# Designing a minibinder for an HTH cro/C1-type protein

The target is an HTH cro/C1-type domain-containing protein from Lactobacillaceae.

Target sequence: MQYTEDLFRKNLFDAVVESNLSNAEIARRIDVSRSTITKWLKGVSSPTQSKIIHIARTLNKEPSWFFIDHSVNQAQIANLNQAQLLIANTIDPAISEEDLKQILTYIRFVQDKQGQADS

Starting binder: MSELDKLKEEKRRFERIAAIALIIIAIAAKQNNEELYEEAMTIYIDTINILDDLEEKIKKEEGS

Computed backbone of the complex, before any changes:
């Protein structure tokens, strides 16, 4: 499975972040819905081979790039600015997982209150 | 405060939220915590979609 599908999805996420394009803009360029981009990033569905070519063109990557393991080479770290890296490196060793989940829970609450469904 | 000003303020708020989620993704990756990584990634993606919607509303207010 699962290594290859997980690898593609994580590389797609990194490429999307690196592109500085909105999901709406990427969707427009590839001719899919923004929800399709979201599903690909969340692993709910996978793009076809032809869509992978369009994704690669849009994000300025070779199609093969998505199937190479970049994780050890700071893929997640490369997406952070200097202040974010400082925070990430400072917090990491002893920070409780529970505290991080509480921060995420608060963010989810804020997102739900703002709500796409309310617009 | 104008509707445009309110939208821009809300955009800045969610930009900060996106930054926090991205930091938590990085922390989860360093901890090899797959569950936390997936949660933070999902929240980041949803935040980006909120930002897309806000940007569209801002463009409408500025361009009309």

Every structure here is a computed model, and every binding outcome is a prediction, not a measurement.

## Design 1

How does affinity respond to two binder replacements, A to L at position 21 and M to K at position 41? A21, in helix 1, has no steady contact; M41, in helix 2, rests on target F13.

Prediction: Affinity rises, and both replacements carry forward.

L21 reaches target I107, plausibly adding hydrophobic burial. K41 keeps the F13 contact but sits near the like-charged target R9. Neither replacement can be credited alone.

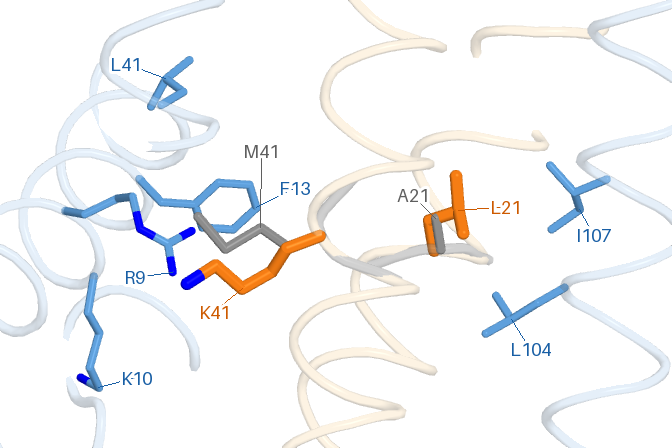
Positions 21 and 41 near target R9, F13 and I107, with old side chains gray, new ones orange and target residues blue. Only one of the repeated predictions is pictured each time, with dashes for its possible hydrogen bonds; the text follows the consensus of the predictions, so the two can differ.

## Design 2

Does binding improve with F to H at position 14, I to M at 27 and E to D at 39? F14 lies against target V110, Q111 and Q114, I27 against target A88, I91 and D92, and E39 against target L104.

Prediction: No, binding declines.

H14 keeps only Q111, M27 meets I91 and target I95, and the shorter D39 hardly reaches L104. Thinner packing may explain the loss.

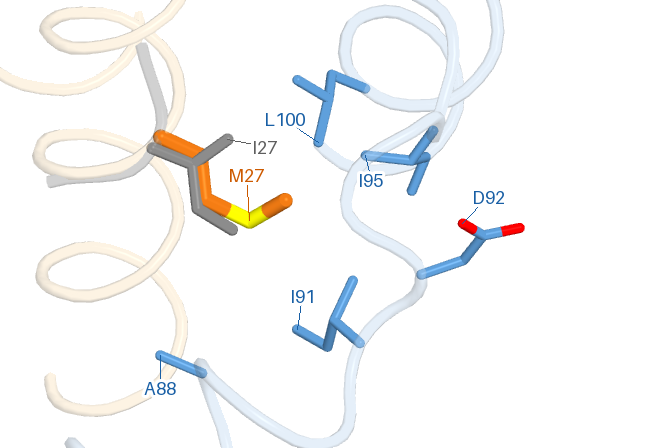
I to M at position 27, with target A88, I91, D92 and I95.

## Design 3

Would N to D at position 33 and I to A at 43 mature affinity? N33, in the loop, grazes target E97, while I43 packs against target L104, I107 and R108.

Prediction: No, they erode affinity.

D33 puts a negative charge beside E97, and A43 retains only a backbone hydrogen bond to target Q111. Repulsion and lost packing could both contribute.

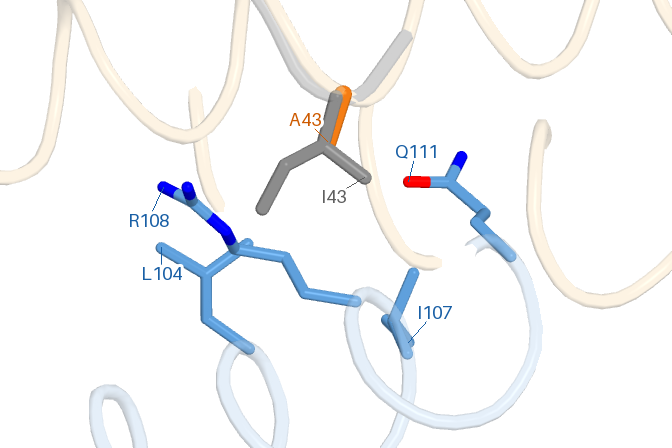
I to A at position 43, with target L104, I107, R108 and Q111.

## Design 4

Would F to L at position 14 and L to I at 22 improve on the best design so far? F14 covers target V110, Q111 and Q114; L22 touches target V17.

Prediction: No, this is a setback.

I22 still meets V17, but L14 only brushes Q114. The aromatic ring probably covers this helix better than leucine can.

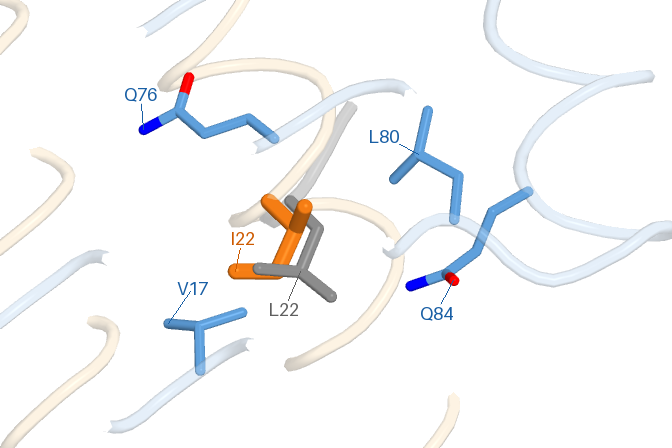
L to I at position 22, with target V17 and L80.

## Design 5

What happens to affinity with I to P at position 25 and D to E at 52? I25 touches target F13. D52 forms a salt bridge with target R34 and hydrogen bonds to the backbone of target N23 and A24.

Prediction: Affinity falls sharply.

The model finds no reliable binding arrangement. Proline may disrupt helix 1, and the longer glutamate may not fit aspartate's polar network.

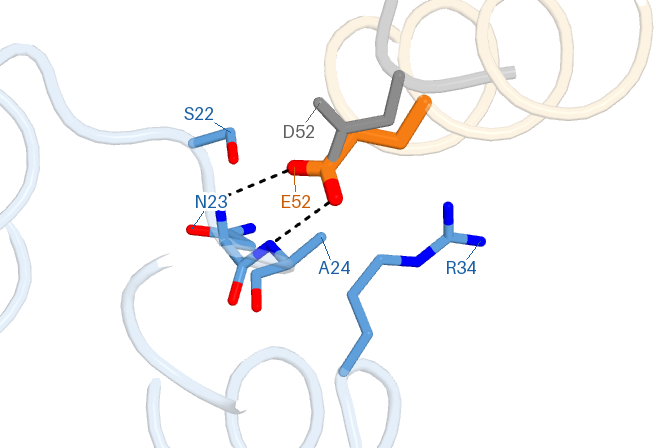
D to E at position 52, with target N23, A24 and R34.

## Design 6

Is binding stronger with I to M at position 23 and I to Y at 24? I23 contacts target Q84 and A88; I24 contacts target L100, I103 and L104.

Prediction: No, binding weakens.

M23 keeps only A88, and Y24 trades L104 for target I91. This hydrophobic patch may suit compact, branched side chains better.

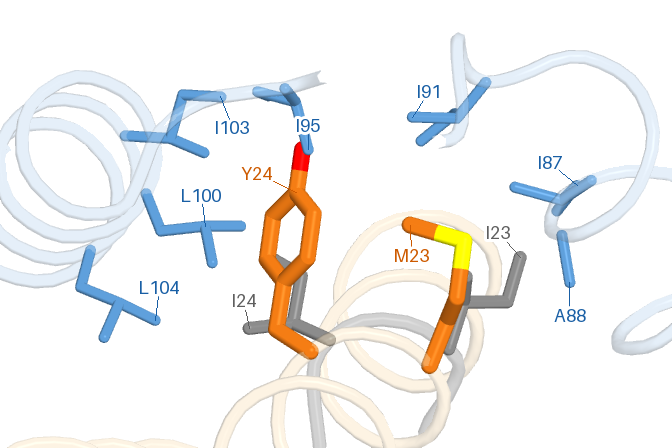
I to M at position 23 and I to Y at 24, with target A88, I91, L100, I103 and L104.

## Design 7

Are F to Y at position 14 and I to F at 45 affinity-maturing? F14 sits on target V110, Q111 and Q114, and I45 nestles among target F13, L41 and K42.

Prediction: No, they erode affinity severely.

No dependable complex emerges. A ring at 45 may crowd its site, though the added hydroxyl at 14 could also matter.

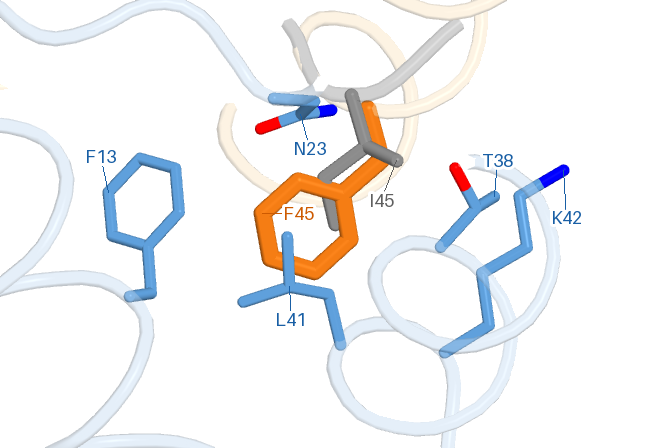
I to F at position 45, with target F13, L41 and K42.

## Design 8

Do we gain from E to A at position 10, L to D at 36 and T to N at 42? E10 touches target Q114, L36 packs against target L100 and L104, and T42 skims target K42 and R108.

Prediction: No, we lose ground.

A10 scarcely reaches Q114, N42 remains peripheral, and D36 loses L100. Placing a charge against leucines is a likely cost.

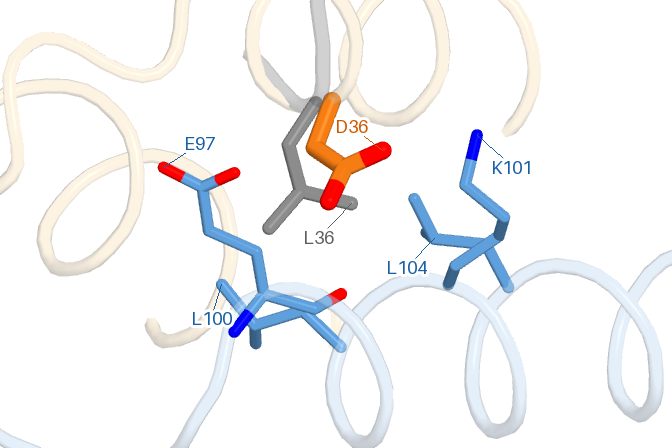
L to D at position 36, with target L100 and L104.

## Design 9

How does affinity change with K to I at position 41 and D to Q at 46? K41 lies on target F13, near target R9; D46 forms salt bridges with target K42 and R108.

Prediction: Affinity drops steeply.

The binder has no trustworthy placement. Neutral glutamine cannot form those salt bridges, which may outweigh any relief from repulsion at 41.

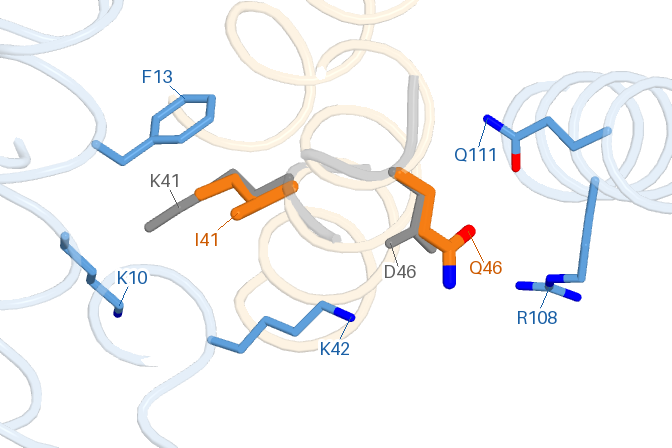
K to I at position 41 and D to Q at 46, with target F13, K42 and R108.

## Design 10

Does binding benefit from E to L at position 10, Y to W at 44 and N to Y at 49? E10 touches target Q114, and Y44 target F13 and V17. N49 rests on target R34 and hydrogen bonds to target N23 and T38.

Prediction: No, binding declines greatly.

L10 and W44 keep their partners, but Y49 loses both hydrogen bonds, and binder D52 loses its salt bridge to R34. Tyrosine may be too bulky for this polar site.

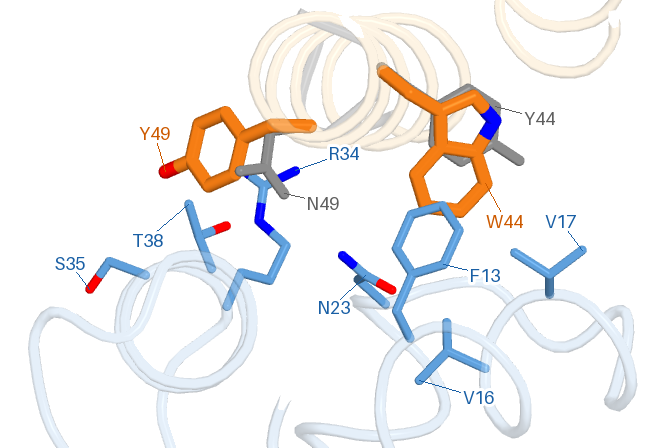
Y to W at position 44 and N to Y at 49, with target F13, V17, N23, R34 and T38.

## Design 11

Would affinity mature with K to L at position 30, N to Y at 33 and I to V at 48? K30 hydrogen bonds to target N89 and touches target D92, N33 grazes target E97, and I48 leans on target N23.

Prediction: No, affinity erodes.

Y33 gains a hydrogen bond to the target's I95 backbone and packs against E97 and target L100. However, L30 exchanges its partners for target N73, and V48 nearly loses N23, which may offset that gain.

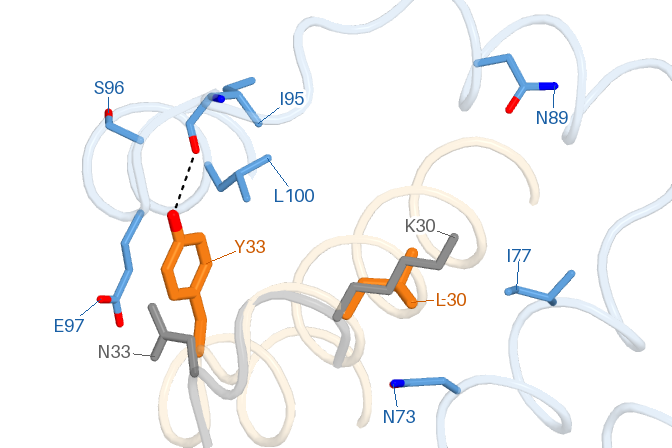
K to L at position 30 and N to Y at 33, with target N73, N89, I95 and E97.

## Design 12

Would E to Q at position 10 and L to M at 21 give a stronger binder? E10 contacts target Q114, and L21 target I107.

Prediction: No, it is a step back.

M21 adds target L104, but Q10 loosens from Q114, while binder I24 loses target I103 and binder A40 loses L104. Methionine may gain its contact at its neighbors' expense.

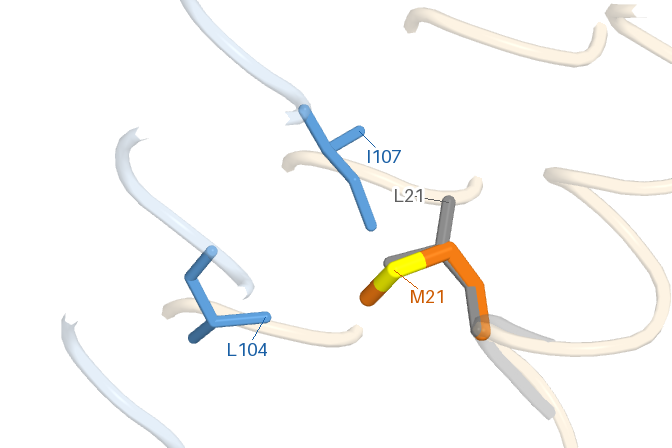
L to M at position 21, with target L104 and I107.

## Design 13

Where does affinity go with T to N at position 42, T to I at 47 and I to S at 48? T42 skims target K42 and R108, T47 hydrogen bonds to target Q111, and I48 leans on target N23.

Prediction: Affinity rises, and all three replacements carry forward.

N42 hardly touches the target, I47 packs against Q111, and S48 hydrogen bonds to N23. Serine plausibly suits that amide better than isoleucine or valine, though its effect is not isolated.

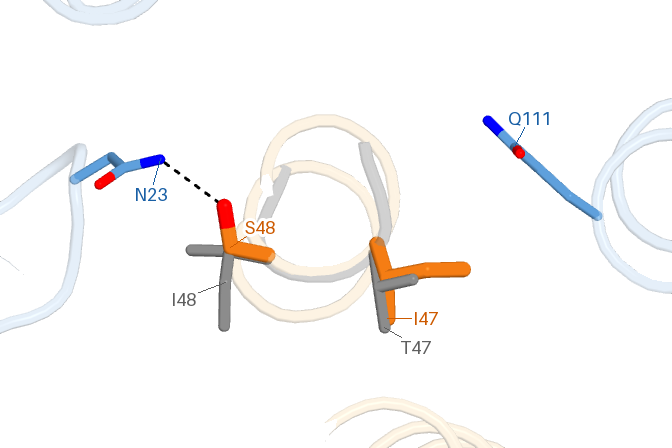
T to I at position 47 and I to S at 48, with target N23 and Q111.

## Design 14

Compared with the best design so far, does binding improve with I to V at position 25, N to G at 32 and E to D at 38? I25 touches target F13, N32 has no steady partner, and E38 forms a salt bridge with target R9.

Prediction: No, binding is on a par, and the replacements are not kept.

V25 just brushes F13, and neither G32 nor D38 holds a contact. The salt bridge may be dispensable, or new packing elsewhere, such as binder L22 on F13, may compensate.

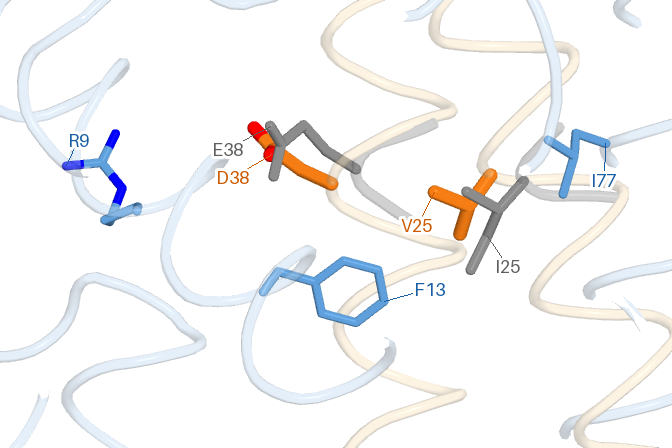
I to V at position 25 and E to D at 38, with target R9 and F13.

## Design 15

Do I to W at position 23, I to Y at 24 and L to Y at 36 mature affinity? I23 meets target Q84, I87 and A88, I24 target I103 and L104, and L36 target L100 and L104.

Prediction: No, they erode it heavily.

The binder shifts, W23 loses I87, and neither tyrosine keeps a steady contact. Three large rings probably overfill this surface.

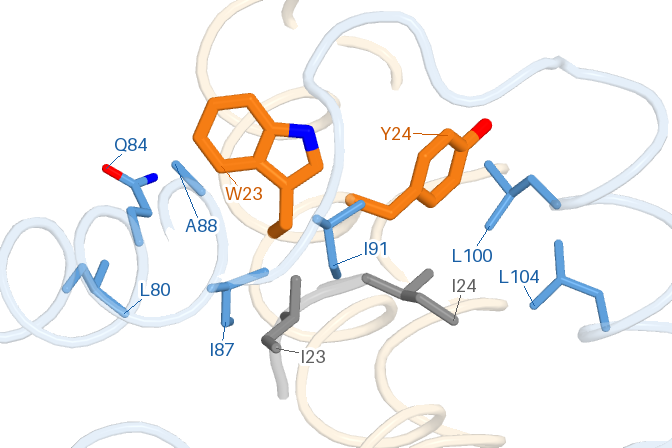
I to W at position 23 and I to Y at 24, with target Q84, I87, A88 and L104.

## Design 16

Would I to V at position 25, N to Y at 33 and I to Y at 43 improve our binder? I25 touches target F13, N33 now hydrogen bonds to target E97, and I43 packs against target L104 and R108.

Prediction: Yes, it is an improvement, and all three carry forward.

V25 makes only light contacts. Y33 hydrogen bonds to the target's I95 backbone and lies on target S96 and E97, while Y43 keeps L104 and R108. Binder R13 gains a hydrogen bond to target Q114. The tyrosines may help, but Y33 also appears in the weaker design 11, so the credit belongs to the combination.

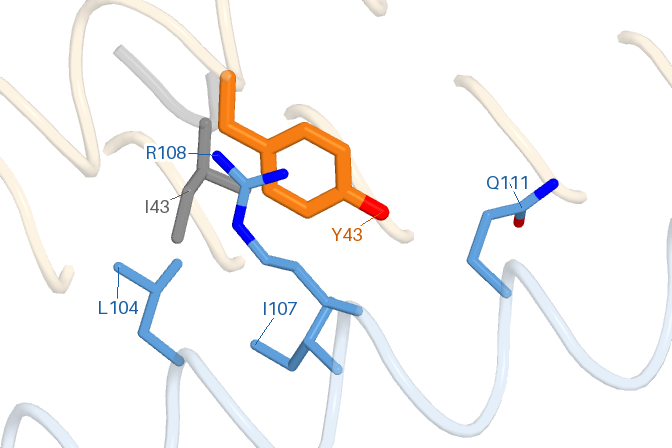
I to Y at position 43, with target L104 and R108.

## Design 17

What do L to K at position 22 and E to F at 39 do to affinity? L22 packs against target F13 and V17; E39 touches target L104 and forms a salt bridge with target K101.

Prediction: Affinity falls.

K22 leaves its hydrophobic partners to hydrogen bond with the target's N79 backbone, and F39 keeps only L104. One new bond seems insufficient to repay the lost packing and charge pairing.

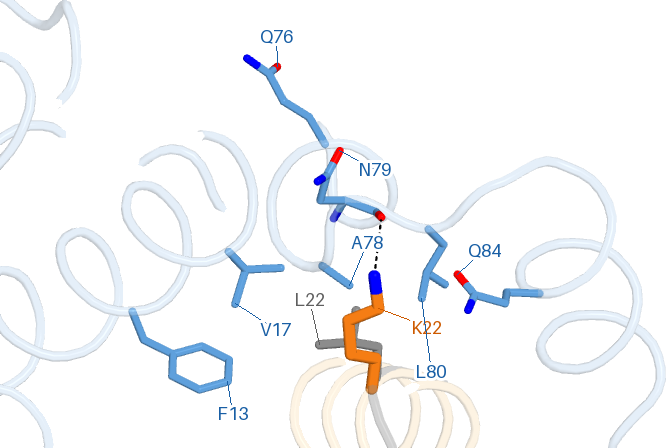
L to K at position 22, with target F13, V17 and N79.

## Design 18

Is binding better with I to Y at position 27, D to L at 52 and D to Q at 53? I27 contacts target I91 and L100. Both aspartates pair with target R34, and D52 also bonds to the backbone of target N23 and A24.

Prediction: No, binding is far weaker.

The model settles on no convincing complex. Removing both charges opposite R34 is a likely cause, and Y27 may add crowding.

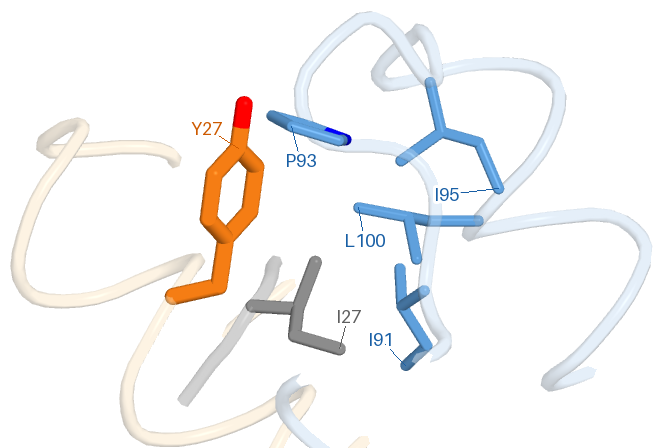
I to Y at position 27, with target I91 and L100.

## What this target wants

The best design overall is design 16, which includes the replacements from designs 1 and 13. It has a confidently modeled interface and is predicted to bind far better than the starting binder.

Final binder: MSELDKLKEEKRRFERIAAILLIIVAIAAKQNYEELYEEAKNYYIDISNILDDLEEKIKKEEGS

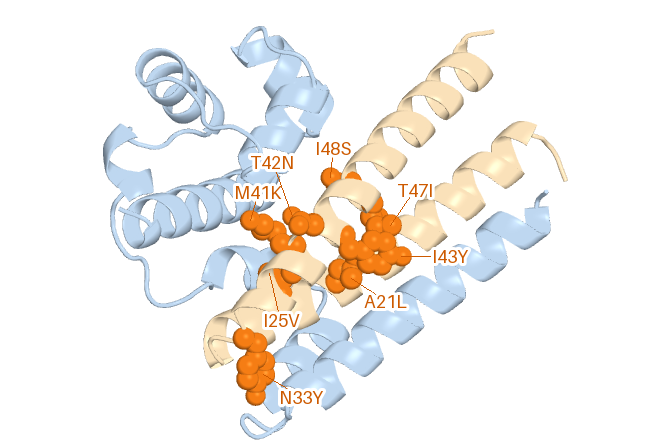
The final complex, with the target pale blue, the binder pale orange and side chains that differ from the start as orange spheres.

Because replacements always come in groups, these preferences are inferences. The predictions favor medium-sized aliphatic side chains at binder positions 23, 24, 27 and 36, against target I87, A88, I91, L100 and L104. Binder L22, Y44 and I45 cover a second hydrophobic patch around target F13 and V17. Binder F14 appears worth keeping, and position 43 seems to need a substantial side chain. Tyrosine fits there and at 33 in the best combination.

At the polar sites, the predictions favor binder S48 and N49 hydrogen bonding near target N23. They also favor acids facing basic residues: binder D52 and D53 opposite target R34, D46 opposite target K42, and E39 opposite target K101.

They argue against large rings at 23, 24, 27, 36, 45 or 49, charges at 22 or 36, an acid at 33, proline within helix 1, and removing the aspartates at 46, 52 and 53.